# Editing an antibody against a PqqD family chaperone

Our target was a lasso peptide biosynthesis PqqD family chaperone from an unclassified Alteromonas: MQAPIGKTSLITKNQDIVDASIDGETVMMSLENGEYYGLDPIASMIWDSLHTPLTVDGLIDTLMSEYEVSPETCLKDVLAFLESLRQHNLISVEA

Our starting antibody Fv, numbered sequentially along each chain, was: VH: QVQLQQSGAELARPGASVKLSCKATGYTSNFYSIQWVKQRPGQGMEWIGAISTLFGTARYTQKFKGKATLTADKSSSTAFMQLRSLASEDSAVYYCARFDLLFLRGLDFYWGQGTTLTVSS VL: QAVVTQESALTTSPGETVTLTCRSSTGAITEFQFLNWVQEKPDHLFTGLIGGTKFRSPGVPARFSGSLIGDKAALTITGAQTEDEAIYFCALSINGGWVFGGGTKLTVL

Backbone model:
């Protein structure tokens, strides 16, 4: 059982992901499981922000500078989205 | 199974506003957007815009900025499109379609049944 | 202003293989492209057939397949059936929005 993702968790893109961004949207392929994933513009910005490892708080700061969203909504949605990325083996999480 | 249920037909007067709904059921994903598409007879398909479950943000094609407002209620899994300042050219069938934000293999669009809007004086 | 181009009409016969194409004015369509093939049947019945360039949506018959041919996306119906008579749209995501082709009317005689 994996620990919950929290504000201070460090998020890193996993290796073996081939991706391309076109017009602010991203298509990714995991070499590990051979699956394809697609990200709309907001999800793409989350993914692009992880070009270097970031804490969840760091990611929130970045997203709130770009979008009009309450801190509560941003945190809730980002945590849930990152959990989905982790379940698909697209990111690694260090507590 | 994902299903989209749209609100019933609307009859409106010029200058009025209408709010159309699109309720999604059968979800297994928390991350999708609802696309809105306009179809008039003989005029093909026009993408109006989309609203994402991520942050509840909407985006629009330039033609529909100021005409359409997209909102969503995540607790009821319902998306809404309000069309304002109605005119005869707004008479059309309006579709919602679901697009998964993080999809696997071929699950791009699930279409609603459409809502017919008639604007008459 | 991006334009998505499709054949306006094609005619085939039951049992035949037919291929519909989709071209973007913005450049070659690649496997890293958001693209969807959509079937419109009478009474405004819309069904997503292919997501991305090649991934058949659940419940779509195996005779429908998506591929890339040169710079274009293609929808192939292998062994067309009379119920496949429909209008087929190609939709492509460009600049964060969807652009629809004009649709291909497929007649099966």
């Amino acid at each position: 059982m994996q620990a919950p993702i929290g504000k201070t968790s460090l998020i890193t893109k996993n290796q073996d992901i081939v991706d391309a961004s076109i017009d602010g949207e991203t298509v990714m392929m995991s070499l590990e499981n051979g699956e394809y994933y697609g990200l709309d513009p907001i999800a793409s910005m989350i993914w692009d922000s992880l070009h270097t490892p970031l804490t969840v708080d760091g990611l929130i700061d970045t997203l709130m500078s770009e979008y009009e969203v309450s801190p509560e909504t941003c945190l809730k949605d980002v945590l849930a989205f990152l959990e989905s990325l982790r379940q698909h083996n697209l990111i690694s999480v260090e507590a | 199974q994902v299903q989209l249920q749209q609100s019933g037909a609307e009859l409106a007067r010029p200058g009025a506003s209408v709010k159309l709904s699109c309720k999604a059921t059968g979800y297994t994903s928390n991350f999708y957007s609802i696309q809105w598409v306009k179809q008039r007879p003989g005029q093909g398909m026009e993408w109006i815009g989309a609203i994402s479950t991520l942050f509840g943000t909407a985006r629009y094609t330039q033609k529909f900025k100021g005409k359409a407002t997209l909102t969503a209620d995540k607790s009821s899994s319902t998306a809404f499109m309000q069309l304002r300042s109605l005119a005869s050219e707004d008479s059309a069938v309006y579709y919602c379609a679901r697009f998964d934000l993080l999809f696997l293999r071929g699950l791009d669009f699930y279409w609603g049944q459409g809502t017919t809007l008639t604007v008459s004086s | 202003q991006a334009v998505v181009t499709q054949e306006s009409a094609l005619t085939t016969s039951p049992g035949e293989t037919v291929t519909l194409t989709c071209r973007s004015s913005t450049g070659a369509i690649t496997e890293f492209q958001f693209l969807n093939w959509v079937q419109e049947k009478p009474d405004h019945l819309f069904t997503g057939l292919i997501g991305g360039t090649k991934f058949r949506s659940p419940g779509v018959p195996a005779r429908f397949s998506g591929s890339l041919i040169g710079d274009k996306a293609a929808l192939t119906i292998t062994g067309a059936q009379t119920e496949d008579e429909a209008i087929y749209f190609c939709a492509l995501s460009i600049n964060g929005g969807w652009v629809f082709g004009g649709g291909t009317k497929l007649t099966v005689l």

The site had two faces. The heavy chain met target helices around Ile42, Asp77 and Phe81, while both chains reached target strands carrying Glu25, Val27 and Tyr36 to Leu39.

Every structure and binding change here was computed, not measured. Each design was built on the best so far, the incumbent, and compared with it.

## Valine at heavy 55

When valine stood in place of heavy Phe55, predicted binding fell sharply, and no reliable pose emerged. In CDR-H2, the phenylalanine had nestled among target Ile42, Leu63, Tyr67, Val69, Cys74 and Val78. Valine was probably too short to fill that hydrophobic pocket.

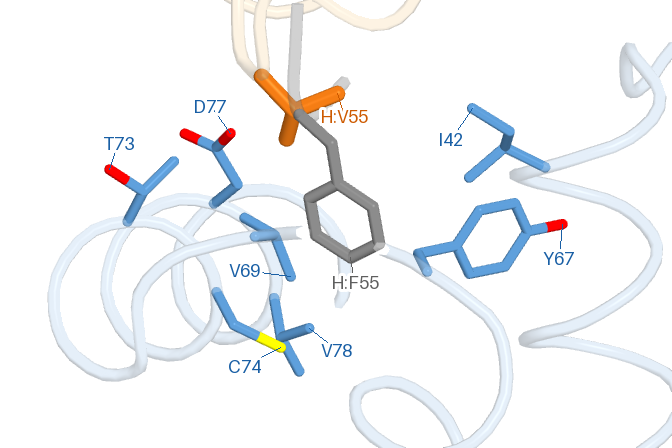
Heavy Val55 overlaid on the earlier pose near target Ile42, Tyr67 and Val78, with the old side chain gray, the new orange and the target blue. Only one of the repeated predictions is pictured each time, with dashes for its possible hydrogen bonds; the text counts only contacts that most of the models share.

## Heavy Ala101, Pro104, Leu105 and Glu108

Think of alanine in place of heavy Leu101, proline in place of Leu104, leucine in place of Arg105 and glutamate in place of Asp108 as a neutral CDR-H3 package for predicted binding. Backbone hydrogen bonds formed to target Tyr36, Gly38 and Asp40, but salt bridges to Glu25 and Glu35 disappeared. Gains and losses perhaps cancelled, and the incumbent stayed.

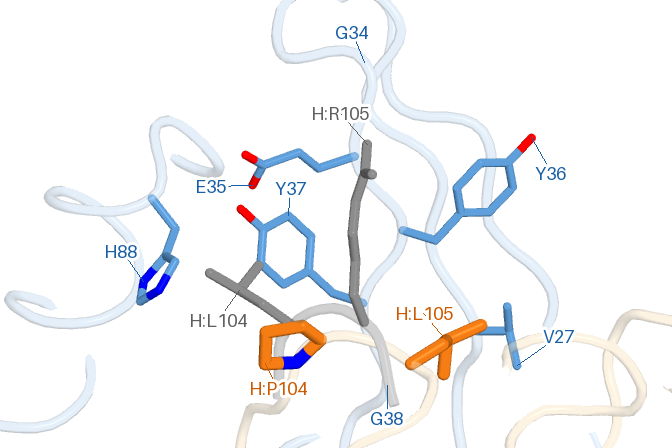
Heavy Leu105 and Pro104 near target Glu35, Tyr36 and Tyr37.

## Heavy Leu31, Val101, Trp103 and Ser104

The design with leucine in place of heavy Phe31, valine in place of Leu101, tryptophan in place of Phe103 and serine in place of Leu104 was predicted to bind more favorably, and it became the incumbent.

Leu31 still touched target Ala80 and Phe81, and Ser104 still touched Tyr37. Trp103 lay against Tyr37 and Gly38, which phenylalanine had only grazed. Heavy Val101, Trp103 and Arg105 made backbone bonds to Asp40, Gly38 and Tyr36. Similar bonds had appeared in the neutral package, so packing may have mattered too, though no edit was isolated.

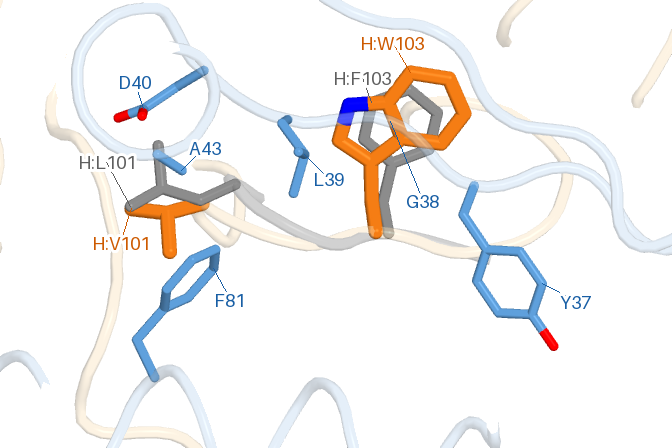
Heavy Trp103 and Val101 near target Tyr37, Gly38 and Asp40.

## Tyrosine at heavy 55

With tyrosine in place of heavy Phe55, modelled binding was greatly reduced, leaving no trustworthy pose. Tyrosine added just a hydroxyl, but the pocket presumably lacked room or a polar partner for it.

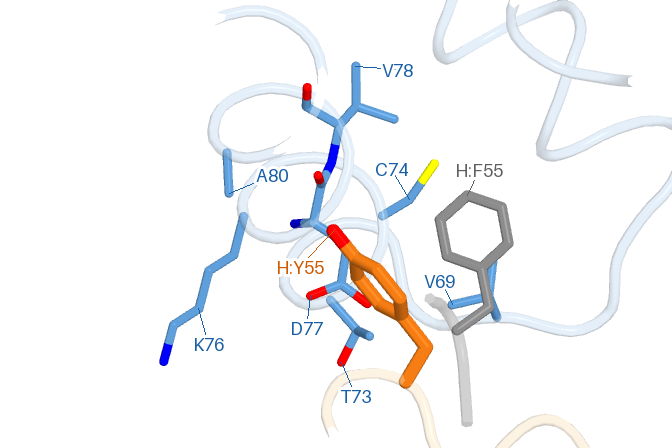
Heavy Tyr55 overlaid on the earlier pose near target Val69, Cys74 and Val78.

## Heavy Lys59 and Ser105, light Tyr34 and Met94

When we had lysine in place of heavy Arg59, serine in place of heavy Arg105, tyrosine in place of light Phe34 and methionine in place of light Ile94, predicted binding went down.

Light Phe34 had rested on target Glu25, Val27, Gly38 and Leu39; tyrosine found no lasting contact. Heavy Ser105 kept the backbone bond but lost the Glu35 salt bridge, and Lys59 only brushed Pro41. Met94 remained peripheral. The lost aromatic packing was a plausible, unproven cause.

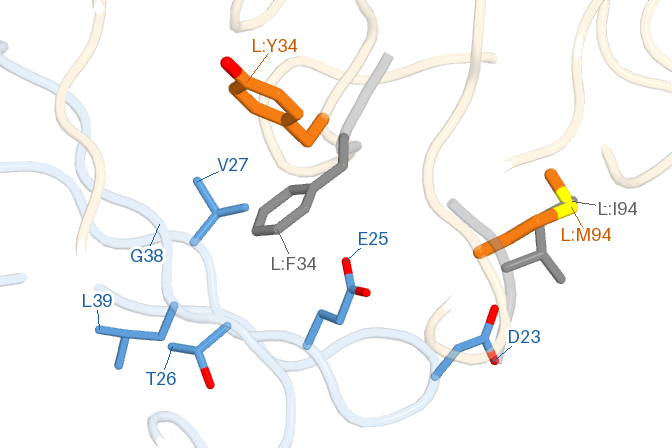
Light Tyr34 and Met94 near target Asp23, Val27 and Gly38.

## Heavy Gly52, Met53 and Tyr54, light Tyr34

Think of glycine in place of heavy Ser52, methionine in place of heavy Thr53, tyrosine in place of heavy Leu54 and tyrosine in place of light Phe34 as a large predicted downgrade. No dependable pose remained. Ser52 had hydrogen-bonded to target Asp40, and Leu54 had fitted against Ile42, Ala43 and Ile46. Losing the hydroxyl, crowding the helices or disturbing light 34 could each have contributed.

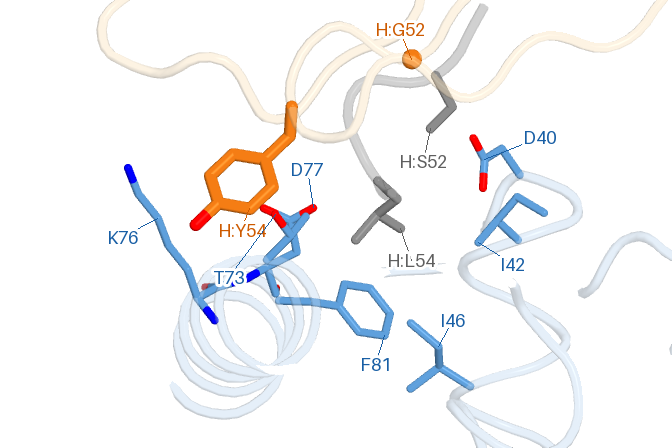
Heavy Tyr54 and Gly52 overlaid on the earlier pose near target Asp40, Ile42 and Ile46.

## Heavy Arg54 and Ile55

The design with arginine in place of heavy Leu54 and isoleucine in place of heavy Phe55 was computed to bind far less favorably, without a credible pose. It put a charge where leucine had met hydrophobic side chains and removed the pocket's ring. Either might have sufficed.

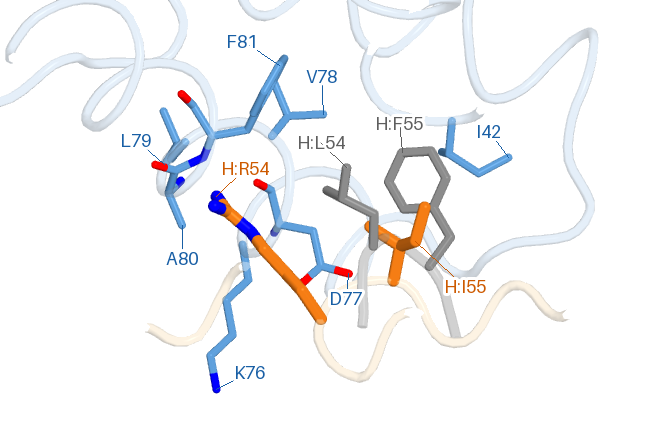
Heavy Ile55 and Arg54 overlaid on the earlier pose near target Ile42, Asp77 and Val78.

## Heavy His101 and light Asn94

With histidine in place of heavy Val101 and asparagine in place of light Ile94, predicted binding was reduced. Histidine added a hydrogen bond to target Asp40, but heavy Ser52 lost its own, and heavy 101 and 54 both left Ala43. Light 94 still only grazed Asp23. The bulkier ring may have unsettled its neighbors.

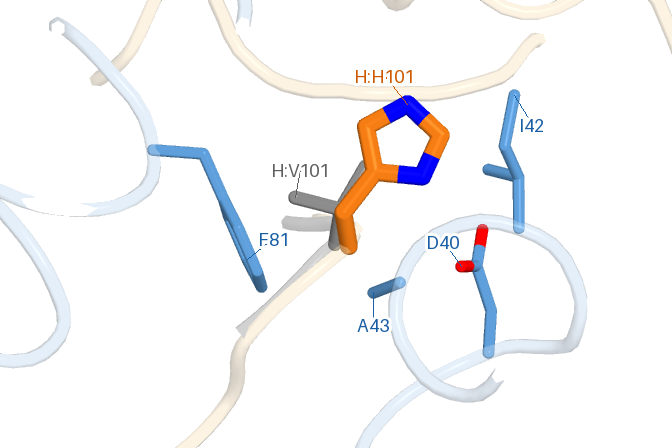
Heavy His101 near target Asp40, Ile42 and Ala43.

## Arginine at light 30

When arginine stood in place of light Thr30, predicted binding went up, giving a new incumbent. Arginine lay against target Ile22, which threonine had scarcely reached. Light Thr26 and Gln33 gained hydrogen bonds to Asp23, while light Glu31 lost one to Tyr36. The benefit may have come from CDR-L1 settling differently.

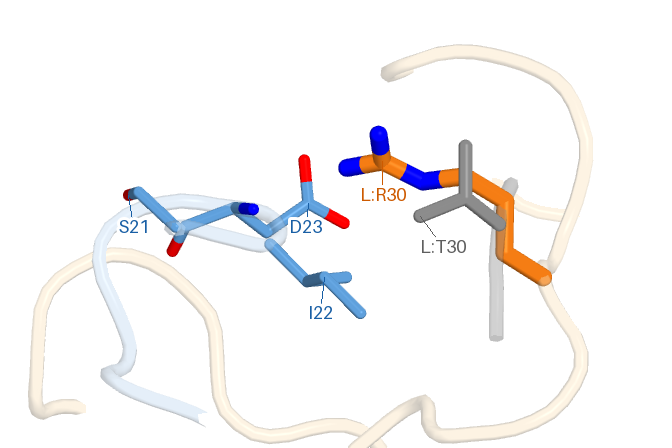
Light Arg30 near target Ser21, Ile22 and Asp23.

## Heavy Pro101 and light Thr30

Think of proline in place of heavy Val101, with threonine back in place of light Arg30, as a severe downgrade to modelled binding. The backbone bond to target Asp40 vanished, consistent with proline having no amide hydrogen to donate. The Ile22 contact and both new Asp23 bonds went too, so proline could not take all the blame.

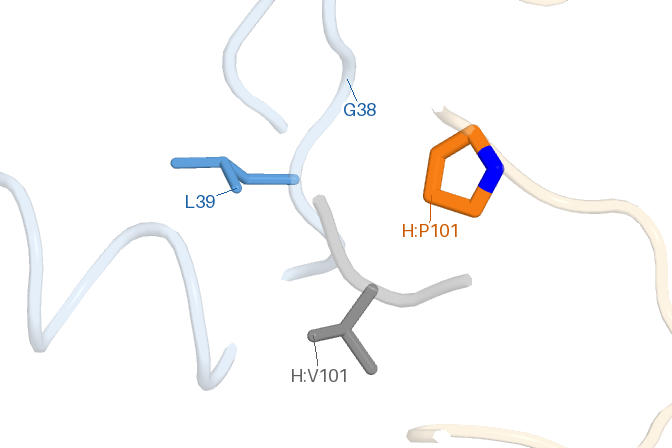
Heavy Pro101 near target Gly38 and Leu39, with the old binder overlaid on the new pose.

## Heavy Gly107 and light Tyr55

In simulations, the design with glycine in place of heavy Leu107 and tyrosine in place of light Phe55 was predicted to bind more favorably, and it took over as incumbent. Either ring in CDR-L2 rested on target Tyr36, and heavy 107 made no persistent contact before or after. The contacts did not explain this gain.

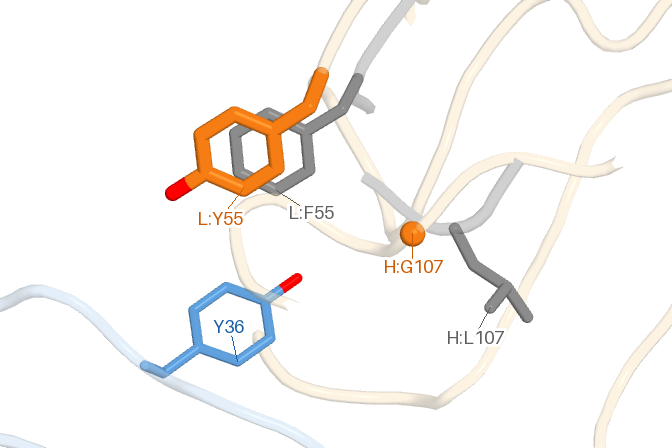
Light Tyr55 and heavy Gly107, shown with target Tyr36.

## Glycine at light 30

With glycine in place of light Arg30, predicted binding was maintained, and the incumbent stayed. Only the contact with target Ile22 disappeared. That suggested arginine's earlier advantage owed more to the loop's arrangement, or to removing threonine, than to its own packing.

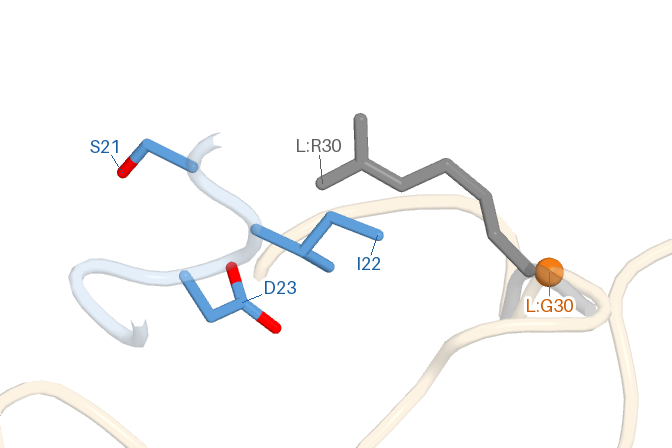
Light Gly30 near target Ser21, Ile22 and Asp23.

## Phenylalanine at heavy 59

When phenylalanine stood in place of heavy Arg59, predicted binding stayed flat. The ring kept target Pro41 and added Ile42, but heavy Leu54 lost Ile46 and heavy Leu102 lost Leu85. It looked like an even trade, and arginine was retained.

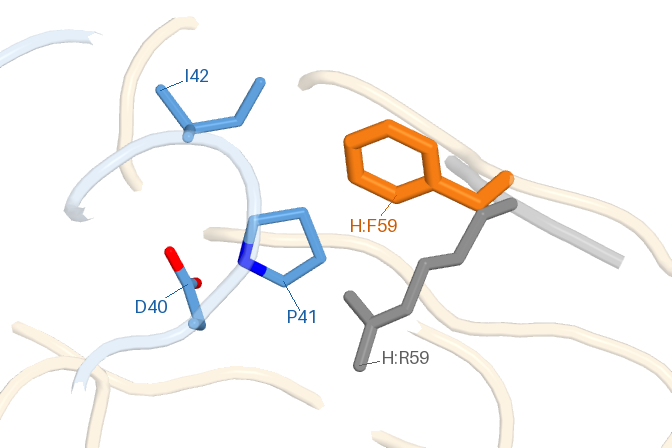
Heavy Phe59 near target Asp40, Pro41 and Ile42.

## Leucine at light 32

Think of leucine in place of light Phe32 as neutral for computed binding. It gave up target Met29 but kept Val27 and Tyr36, so a smaller hydrophobic side chain apparently sufficed. The incumbent kept phenylalanine.

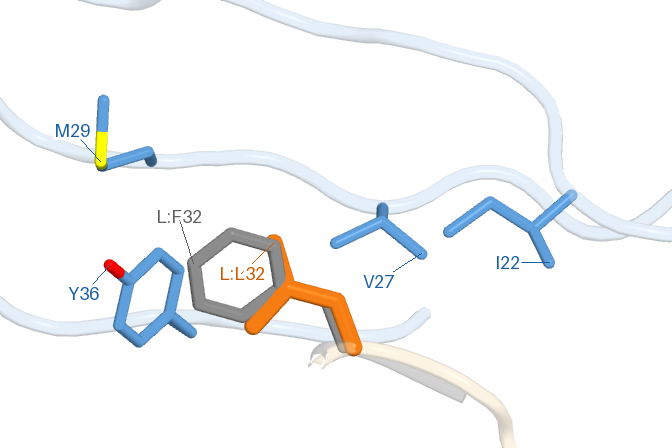
Light Leu32 near target Val27, Met29 and Tyr36.

## Alanine at heavy 33

The design with alanine in place of heavy Ser33 was predicted to bind far less favorably. This CDR-H1 serine had only skimmed target Asp40, as did alanine. Yet heavy Ser52 lost its bond to Asp40, light Thr26 lost Asp23, and light Phe32 lost Met29. The hydroxyl perhaps held neighboring loops in position.

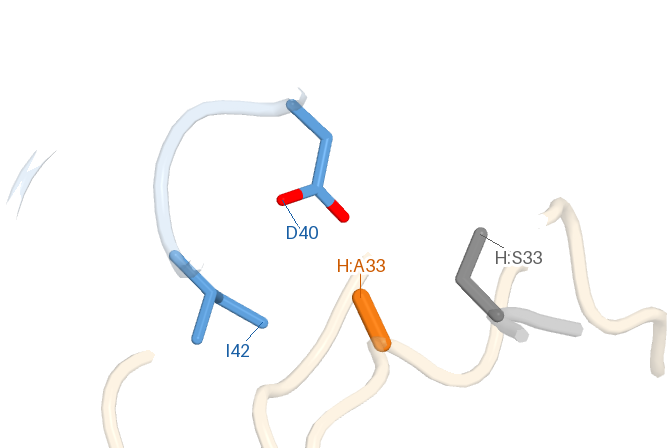
Heavy Ala33 near target Asp40 and Ile42.

## What this target wanted

The best design carried heavy Leu31, Val101, Trp103, Ser104 and Gly107, with light Arg30 and Tyr55. It had a confidently modelled interface and far better predicted binding than the start: VH: QVQLQQSGAELARPGASVKLSCKATGYTSNLYSIQWVKQRPGQGMEWIGAISTLFGTARYTQKFKGKATLTADKSSSTAFMQLRSLASEDSAVYYCARFDVLWSRGGDFYWGQGTTLTVSS VL: QAVVTQESALTTSPGETVTLTCRSSTGAIREFQFLNWVQEKPDHLFTGLIGGTKYRSPGVPARFSGSLIGDKAALTITGAQTEDEAIYFCALSINGGWVFGGGTKLTVL

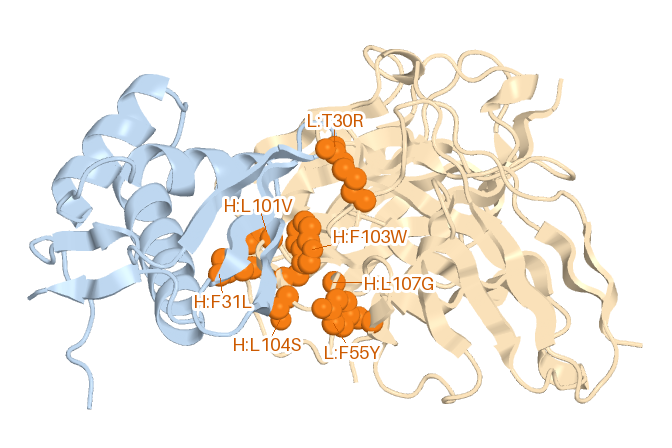
The final complex, target pale blue and binder pale orange, with changed side chains as orange spheres.

On the helices, the predictions favored phenylalanine at heavy 55, flanked by hydrophobic Leu54. Around target Asp40, they favored the small hydroxyls of heavy Ser33 and Ser52. Along the strand, they favored a CDR-H3 backbone free to hydrogen-bond, with compact Val101, Leu102 packed nearby and Trp103 over Gly38. In the light chain, they favored Phe34 against Val27 and Gly38, a hydrophobic residue at 32 and polar partners for Asp23 and Glu25.

Heavy 59 and light 30 tolerated some variety. The predictions argued against replacing heavy Phe55 or Ser33 and, less certainly because other edits came along, against bulk or charge at heavy 54, histidine or proline at heavy 101, and tyrosine at light 34.